Interviewer: The target is a carboxymuconolactone decarboxylase family protein from Sphingomonadaceae: MSEEMRRATGRQTFEEILGLPAGDPATPLMVAAQDFVFAEVWNRPGLDRRSRRWITLASVAAAGSPTAIHAYALAGLASGDLTMPELREFTLQFAIFQGFPKAVEVERILDEIARAQEDQLL

The starting minibinder is: SREAITERVQRAQAAFVRRRVPELGESSRRIVKELMGLDPDDPDALEDAIDDPEDLAWLAFFIGAVEQNA

Folding the sequences together gives this model.
């Protein structure tokens, strides 16, 4: 794969995963994230995209990152890859090993997303 | 439509990030600016990025990364 194709694939995958367009990467770390994380890892055939989304959600929720939880849950819903009922089931499963306080934070963020969608319909 | 979906994502994410940025510590805000190639001494750089559709997802990505290492 040429450097140009890898960059284009990374921009496309970034948008598919996060739900928003990627500007040109301004730093070497942004280049690495786009060209490796998004262009390659998210597109590797050994694990499907839905599974990678669930692993990502569990990882960021366990780390206690509210911005990452919100971004990936919102993008999962917007892409059609995940549904709200599935995210409620994820929250229950997550609580088994991470405990109810962290699961309540996940649920609160999901509730915020749900309320924002209802407000847009009004 | 895909454009309408993107607009809803942008609006929701921008609203969340706008509330989140003031809650970050000053060192975390500087690190996020550096990760994005923004001037770490510019107090408006992150708010400008929230309003830029091509920067917003990167901003959320790096805020998330900083939160995970806090």
């Amino acid at each position: 794969m040429s450097e140009e194709m890898r960059r284009a694939t990374g921009r496309q995958t970034f948008e598919e995963i996060l739900g928003l367009p990627a500007g040109d990467p301004a730093t070497p770390l942004m280049v690495a994230a786009q060209d490796f994380v998004f262009a390659e890892v998210w597109n590797r055939p050994g694990l499907d995209r839905r599974s990678r989304r669930w692993i990502t959600l569990a990882s960021v929720a366990a780390a206690g990152s509210p911005t990452a939880i919100h971004a990936y849950a919102l993008a999962g819903l917007a892409s059609g890859d995940l549904t709200m009922p599935e995210l409620r089931e994820f929250t229950l499963q997550f609580a088994i090993f991470q405990g109810f306080p962290k699961a309540v934070e996940v649920e609160r963020i999901l509730d915020e997303i749900a309320r924002a969608q209802e407000d847009q319909l009004l | 439509s895909r454009e309408a979906i993107t607009e809803r994502v942008q609006r929701a994410q921008a609203a969340f990030v706008r509330r989140r940025v003031p809650e970050l510590g000053e060192s975390s805000r500087r690190i996020v600016k550096e990760l994005m190639g923004l001037d770490p001494d510019d107090p408006d750089a992150l708010e400008d990025a929230i309003d830029d559709p091509e920067d917003l997802a990167w901003l959320a990505f790096f805020i998330g990364a900083v939160e995970q290492n806090a």

Designer: All structures and binding effects here are computed, not measured, and may be mistaken.

Interviewer: I'm thinking about Glu54→Asn for the binder. Worth it?

Designer: Probably not; binding is predicted to fall. This loop residue keeps its backbone hydrogen bond to target Gly23, so local contacts don't explain the drop. The starting design remains the parent, on which each mutant is built until one improves on it.

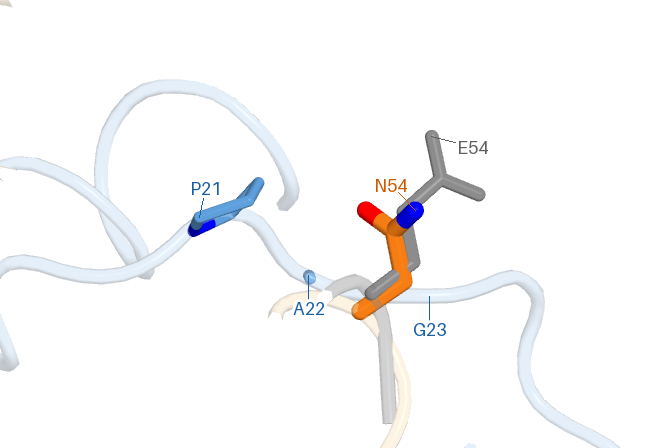
Glu54→Asn beside target Pro21, Ala22 and Gly23, with the old side chain gray, the new one orange and target residues blue. Here and below, any dashes link polar atoms that lie close in one sampled model; some don't hold up in repeat predictions, and the text doesn't count them.

Interviewer: Is Phe16→His neutral as far as binding goes?

Designer: No, it's predicted to be very detrimental. In helix 1, phenylalanine rests against target Pro66, Thr67, His70 and Glu112. Histidine keeps His70 and hydrogen-bonds to Glu112, which apparently cannot replace the larger nonpolar ring's fit.

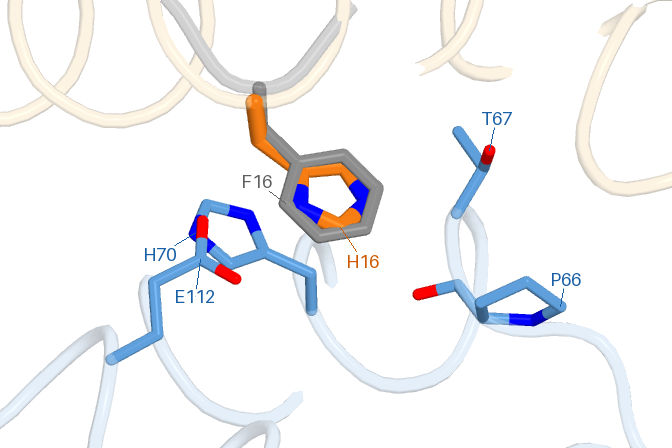
Phe16→His with target Pro66, Thr67, His70 and Glu112.

Interviewer: Would Ile5→His make a stronger or weaker binder?

Designer: Much weaker, by prediction. This helix 1 isoleucine touches target Ala78, and the mutant has no reliable bound arrangement. A polar ring may suit that small nonpolar surface poorly.

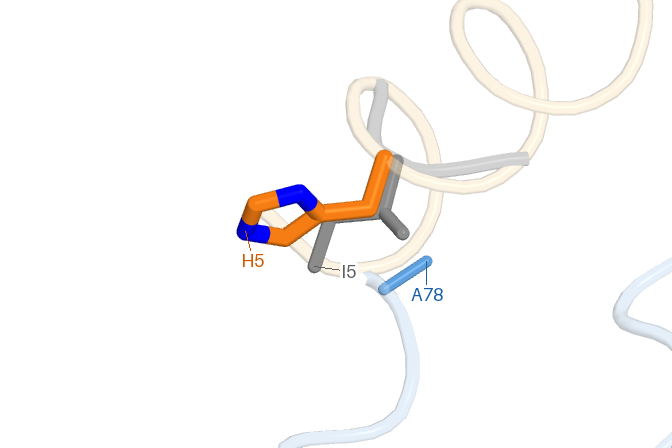
Ile5→His beside target Ala78.

Interviewer: Does Ala60→Phe weaken or strengthen the association?

Designer: It weakens it sharply in the model. Alanine in helix 4 only grazes target Thr67 and Ala71. Phenylalanine reaches target Leu18, Leu20 and Ala71, but the binder loses backbone hydrogen bonds at Leu35 and Glu54, suggesting that the bulk shifts its seating.

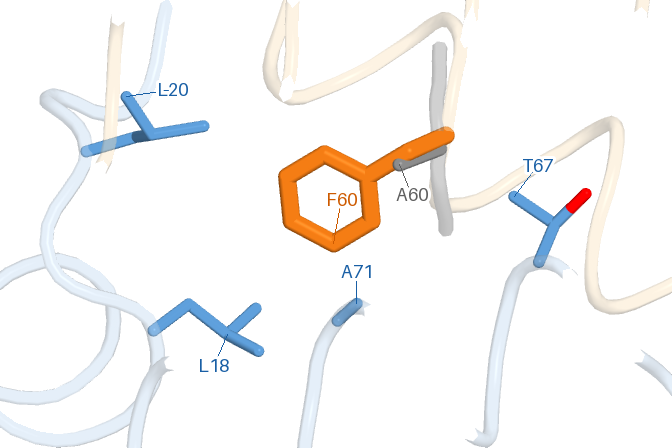
Ala60→Phe among target Leu18, Leu20, Thr67 and Ala71.

Interviewer: Is Leu35→Tyr worth making?

Designer: Probably not; a large loss of binding is predicted. This helix 2 position trades its backbone hydrogen bond to target Thr27 for simple contact. The ring may hold the backbone less favorably.

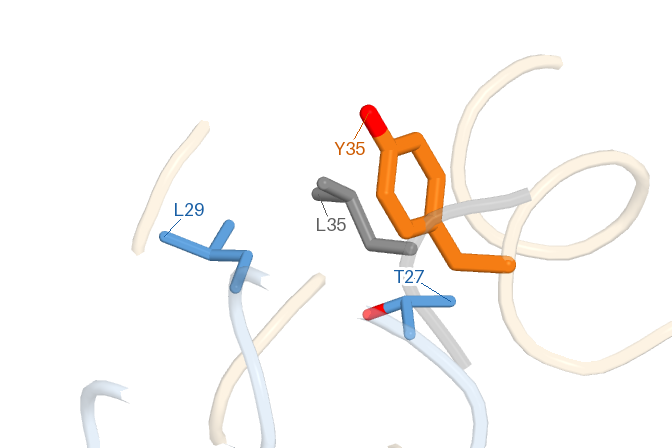
Leu35→Tyr near target Thr27 and Leu29.

Interviewer: Is Phe16→Tyr a neutral swap?

Designer: No, it's expected to hurt badly, and the binder can't be placed with confidence. Tyrosine adds only a hydroxyl. Together with the histidine result, that suggests the target patch around Pro66 and His70 prefers a wholly nonpolar ring.

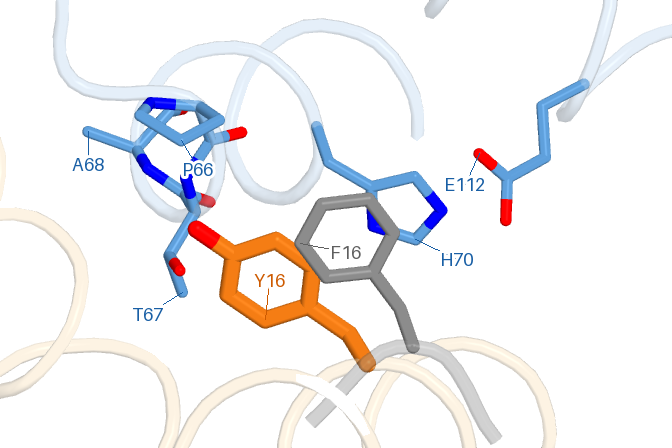
Phe16→Tyr laid onto the parent's pose, near target Pro66, Thr67, His70 and Glu112.

Interviewer: With Phe61→Ser, would you call the binder stronger or weaker?

Designer: Far weaker, as predicted. The helix 4 phenylalanine lies against target Ala33 and Phe38, while the mutant finds no convincing position. Small, polar serine presumably leaves that hydrophobic surface uncovered.

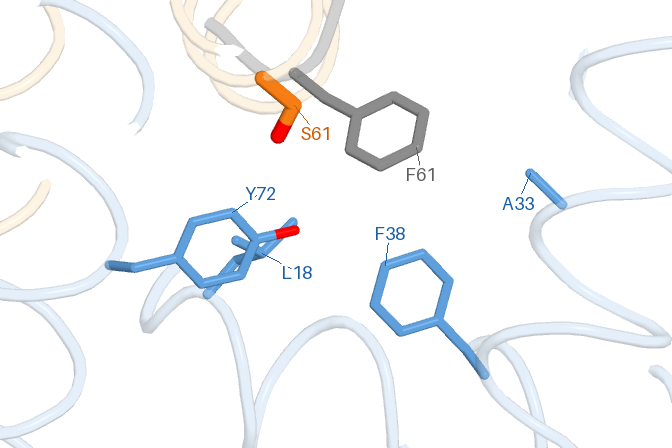
Phe61→Ser laid onto the parent's pose, with target Leu18, Ala33, Phe38 and Tyr72.

Interviewer: Does Leu35→Met loosen or tighten the association?

Designer: It loosens it in the prediction. Methionine touches target Thr27 and Leu29 but, like tyrosine, gives up the backbone hydrogen bond to Thr27. The added packing seems not to compensate.

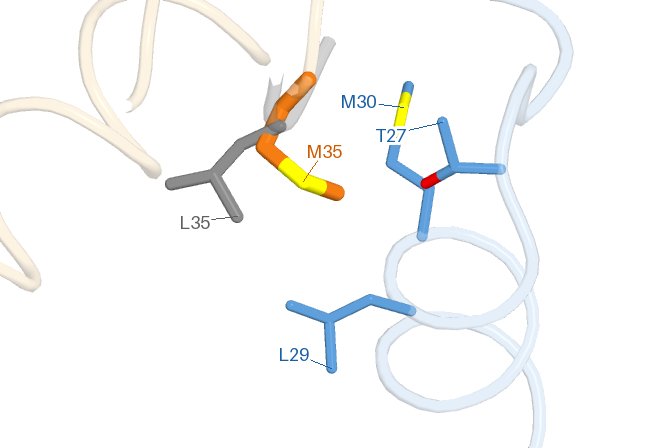
Leu35→Met beside target Thr27, Leu29 and Met30.

Interviewer: What about Gln13→Leu? Worth it?

Designer: Probably not; binding is predicted to fall steeply. Either side chain meets target Ala71 from helix 1. Binder Gln10 loses target Leu20 and binder Gln68 loses target Ser65, but the contacts don't clearly explain so large a drop.

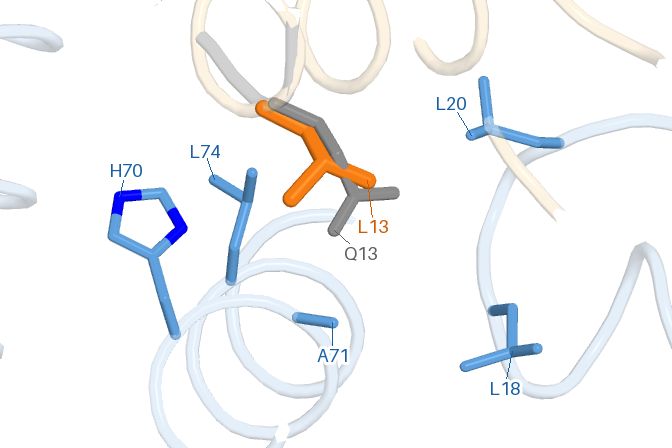
Gln13→Leu near target Leu20, His70, Ala71 and Leu74.

Interviewer: Is Glu67→Asp neutral for binding?

Designer: Yes, about neutral by prediction, so the parent stays. Glutamate in helix 4 hydrogen-bonds to target Ser65 and Thr67. The shorter aspartate keeps the charge, a bond to Thr67 and contact with target Pro66, which appears sufficient.

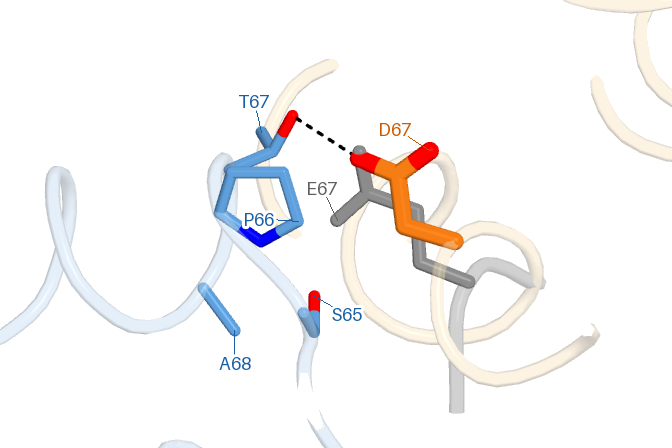
Glu67→Asp with target Ser65, Pro66 and Thr67.

Interviewer: If Trp58→Val were made, would the binder be stronger or weaker?

Designer: Much weaker, the prediction says. From helix 4, tryptophan spans target Phe14, Met30, Ala33 and Gln34. With valine, no dependable complex emerges; it is hydrophobic too, but probably too small to cover that surface.

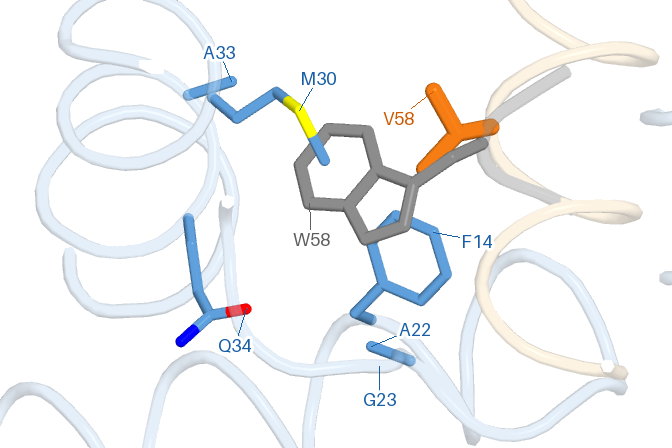
Trp58→Val laid onto the parent's pose, with target Phe14, Met30, Ala33 and Gln34.

Interviewer: Does Ala12→Ile weaken or strengthen the association?

Designer: It strengthens it in the model, and this mutant becomes the parent. Alanine in helix 1 touches only target Leu74. Isoleucine keeps that and reaches target Ala116, Gln117 and Gln120, plausibly filling spare room and burying more nonpolar surface.

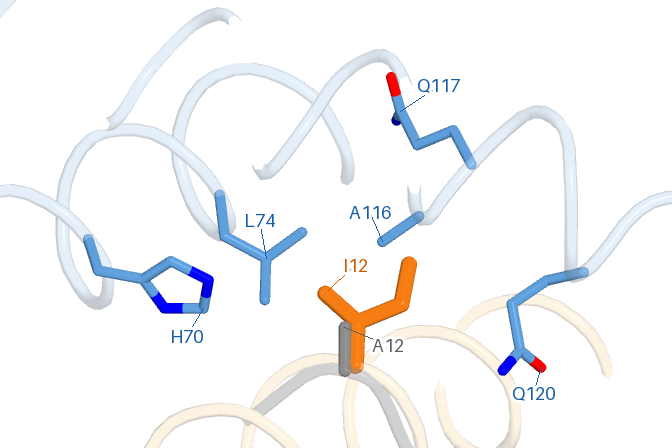
Ala12→Ile among target Leu74, Ala116, Gln117 and Gln120.

Interviewer: On that parent, is Ala57→Met worthwhile?

Designer: Probably not; weaker binding is expected. This helix 4 alanine already sits against target Phe14 and Leu20. Methionine adds target Leu18, but binder Gln13 loses touch with Leu20, so the longer chain may crowd the site.

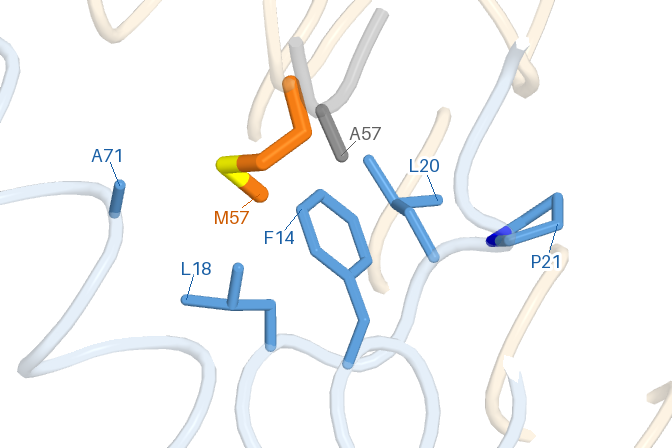
Ala57→Met beside target Phe14, Leu18 and Leu20.

Interviewer: Would Trp58→Tyr leave binding unchanged?

Designer: No, it's predicted to be detrimental. Tyrosine keeps target Met30 but leaves Phe14, Ala33 and Gln34, lying along the target loop from Gly23 to Pro25 and hydrogen-bonding to Gly23's backbone. As with valine, tryptophan's breadth seems to be missed.

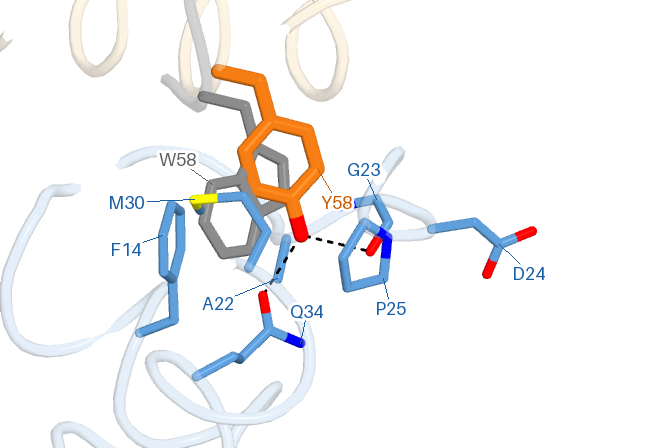
Trp58→Tyr with target Phe14, Gly23, Asp24, Pro25 and Met30.

Interviewer: Would Gln68→Met give a stronger or weaker binder?

Designer: Stronger, by prediction, so it joins Ile12 in the parent. Glutamine in helix 4 contacts target Ala63 and Ser65, whereas methionine settles against Val60 and Ala63. A flexible nonpolar chain likely matches those hydrophobic residues better than an amide does.

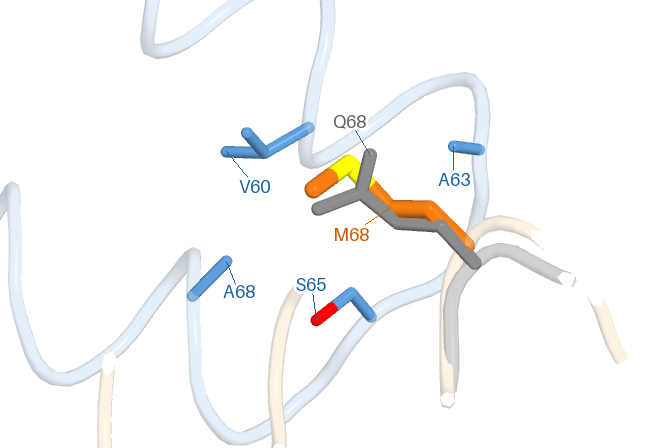
Gln68→Met near target Val60, Ala63 and Ser65.

Interviewer: Does Phe61→Glu weaken or strengthen binding?

Designer: It's expected to weaken it. Glutamate leaves target Ala33 and Phe38 for Leu18 and Tyr72, hydrogen-bonding to the tyrosine, while binder Leu35 and Glu54 lose their backbone bonds. As with serine, a polar group seems a poor substitute for this ring.

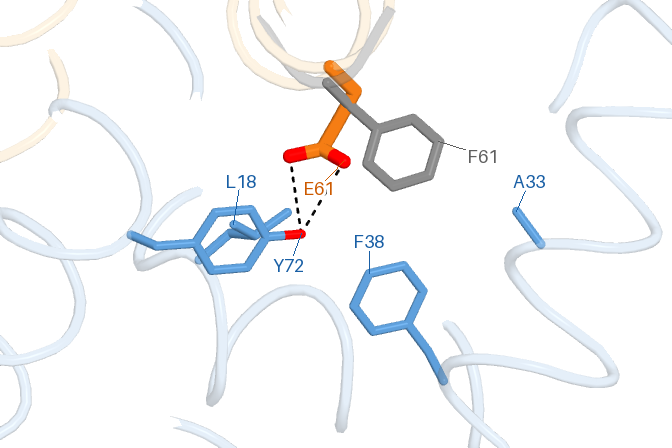
Phe61→Glu among target Leu18, Ala33, Phe38 and Tyr72.

Interviewer: I'm considering Gly64→Ala. Worth it?

Designer: Not for binding; little change is expected, and glycine stays. This helix 4 position exchanges a backbone hydrogen bond to target Ser65 for contact with target Ala68, and the effects may cancel.

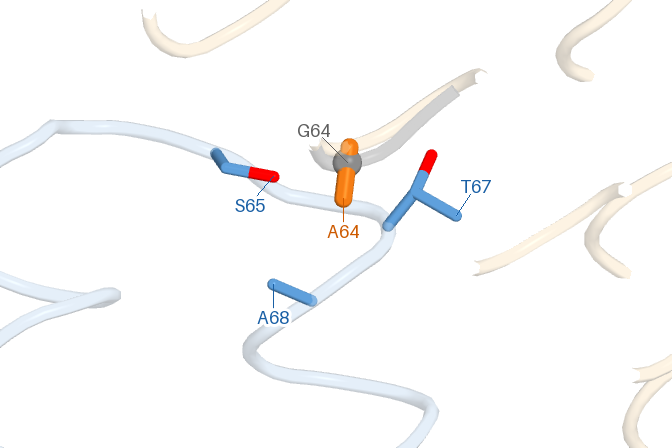
Gly64→Ala beside target Ser65, Thr67 and Ala68.

Interviewer: Is Glu67→Tyr a neutral change?

Designer: No, it's predicted to be highly detrimental. Tyrosine still touches target Pro66 but forfeits the hydrogen bonds to Ser65 and Thr67. Since aspartate is tolerated, an acidic group bonding to Thr67 is probably what matters.

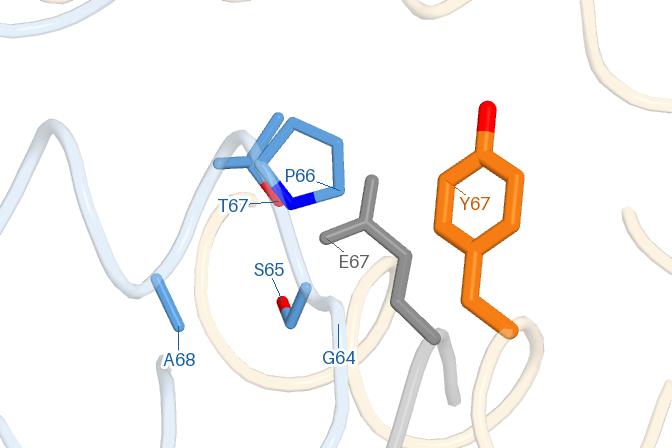
Glu67→Tyr with target Ser65, Pro66 and Thr67.

Interviewer: Which design comes out best overall?

Designer: The one carrying Ala12→Ile and Gln68→Met. It is predicted to bind better than the start, with a confidently modelled interface: SREAITERVQRIQAAFVRRRVPELGESSRRIVKELMGLDPDDPDALEDAIDDPEDLAWLAFFIGAVEMNA

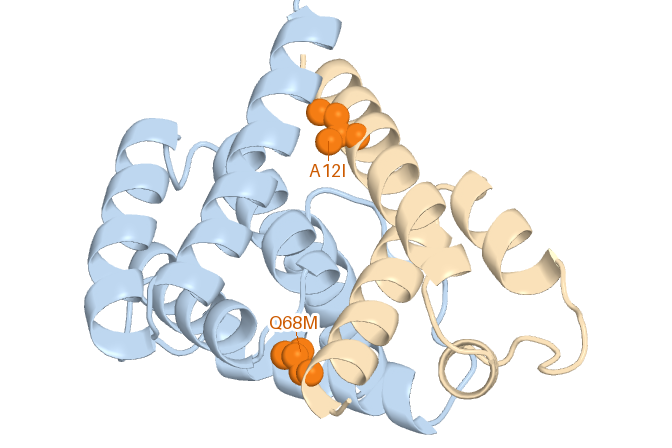
The final complex, with the target pale blue, the binder pale orange and the changed side chains, Ile12 and Met68, as orange spheres.

Interviewer: What does this target want from a binder?

Designer: The predictions favor a largely hydrophobic face on binder helices 1 and 4, anchored by aromatic rings: Phe16 against target Pro66 and His70, Trp58 across target Phe14 and Met30, and Phe61 against target Ala33 and Phe38. Around these, they favor nonpolar chains at binder Ile5, Ile12 and Met68. For hydrogen bonding, they favor glutamate or aspartate at binder position 67, facing target Thr67, and leucine at binder position 35, with its backbone bond to target Thr27.

They argue against shrinking the aromatic anchors or making them polar, putting histidine at binder position 5 or leucine at 13, and adding bulk at binder Ala57 or Ala60. Extra contacts seem to help only where there is room for them.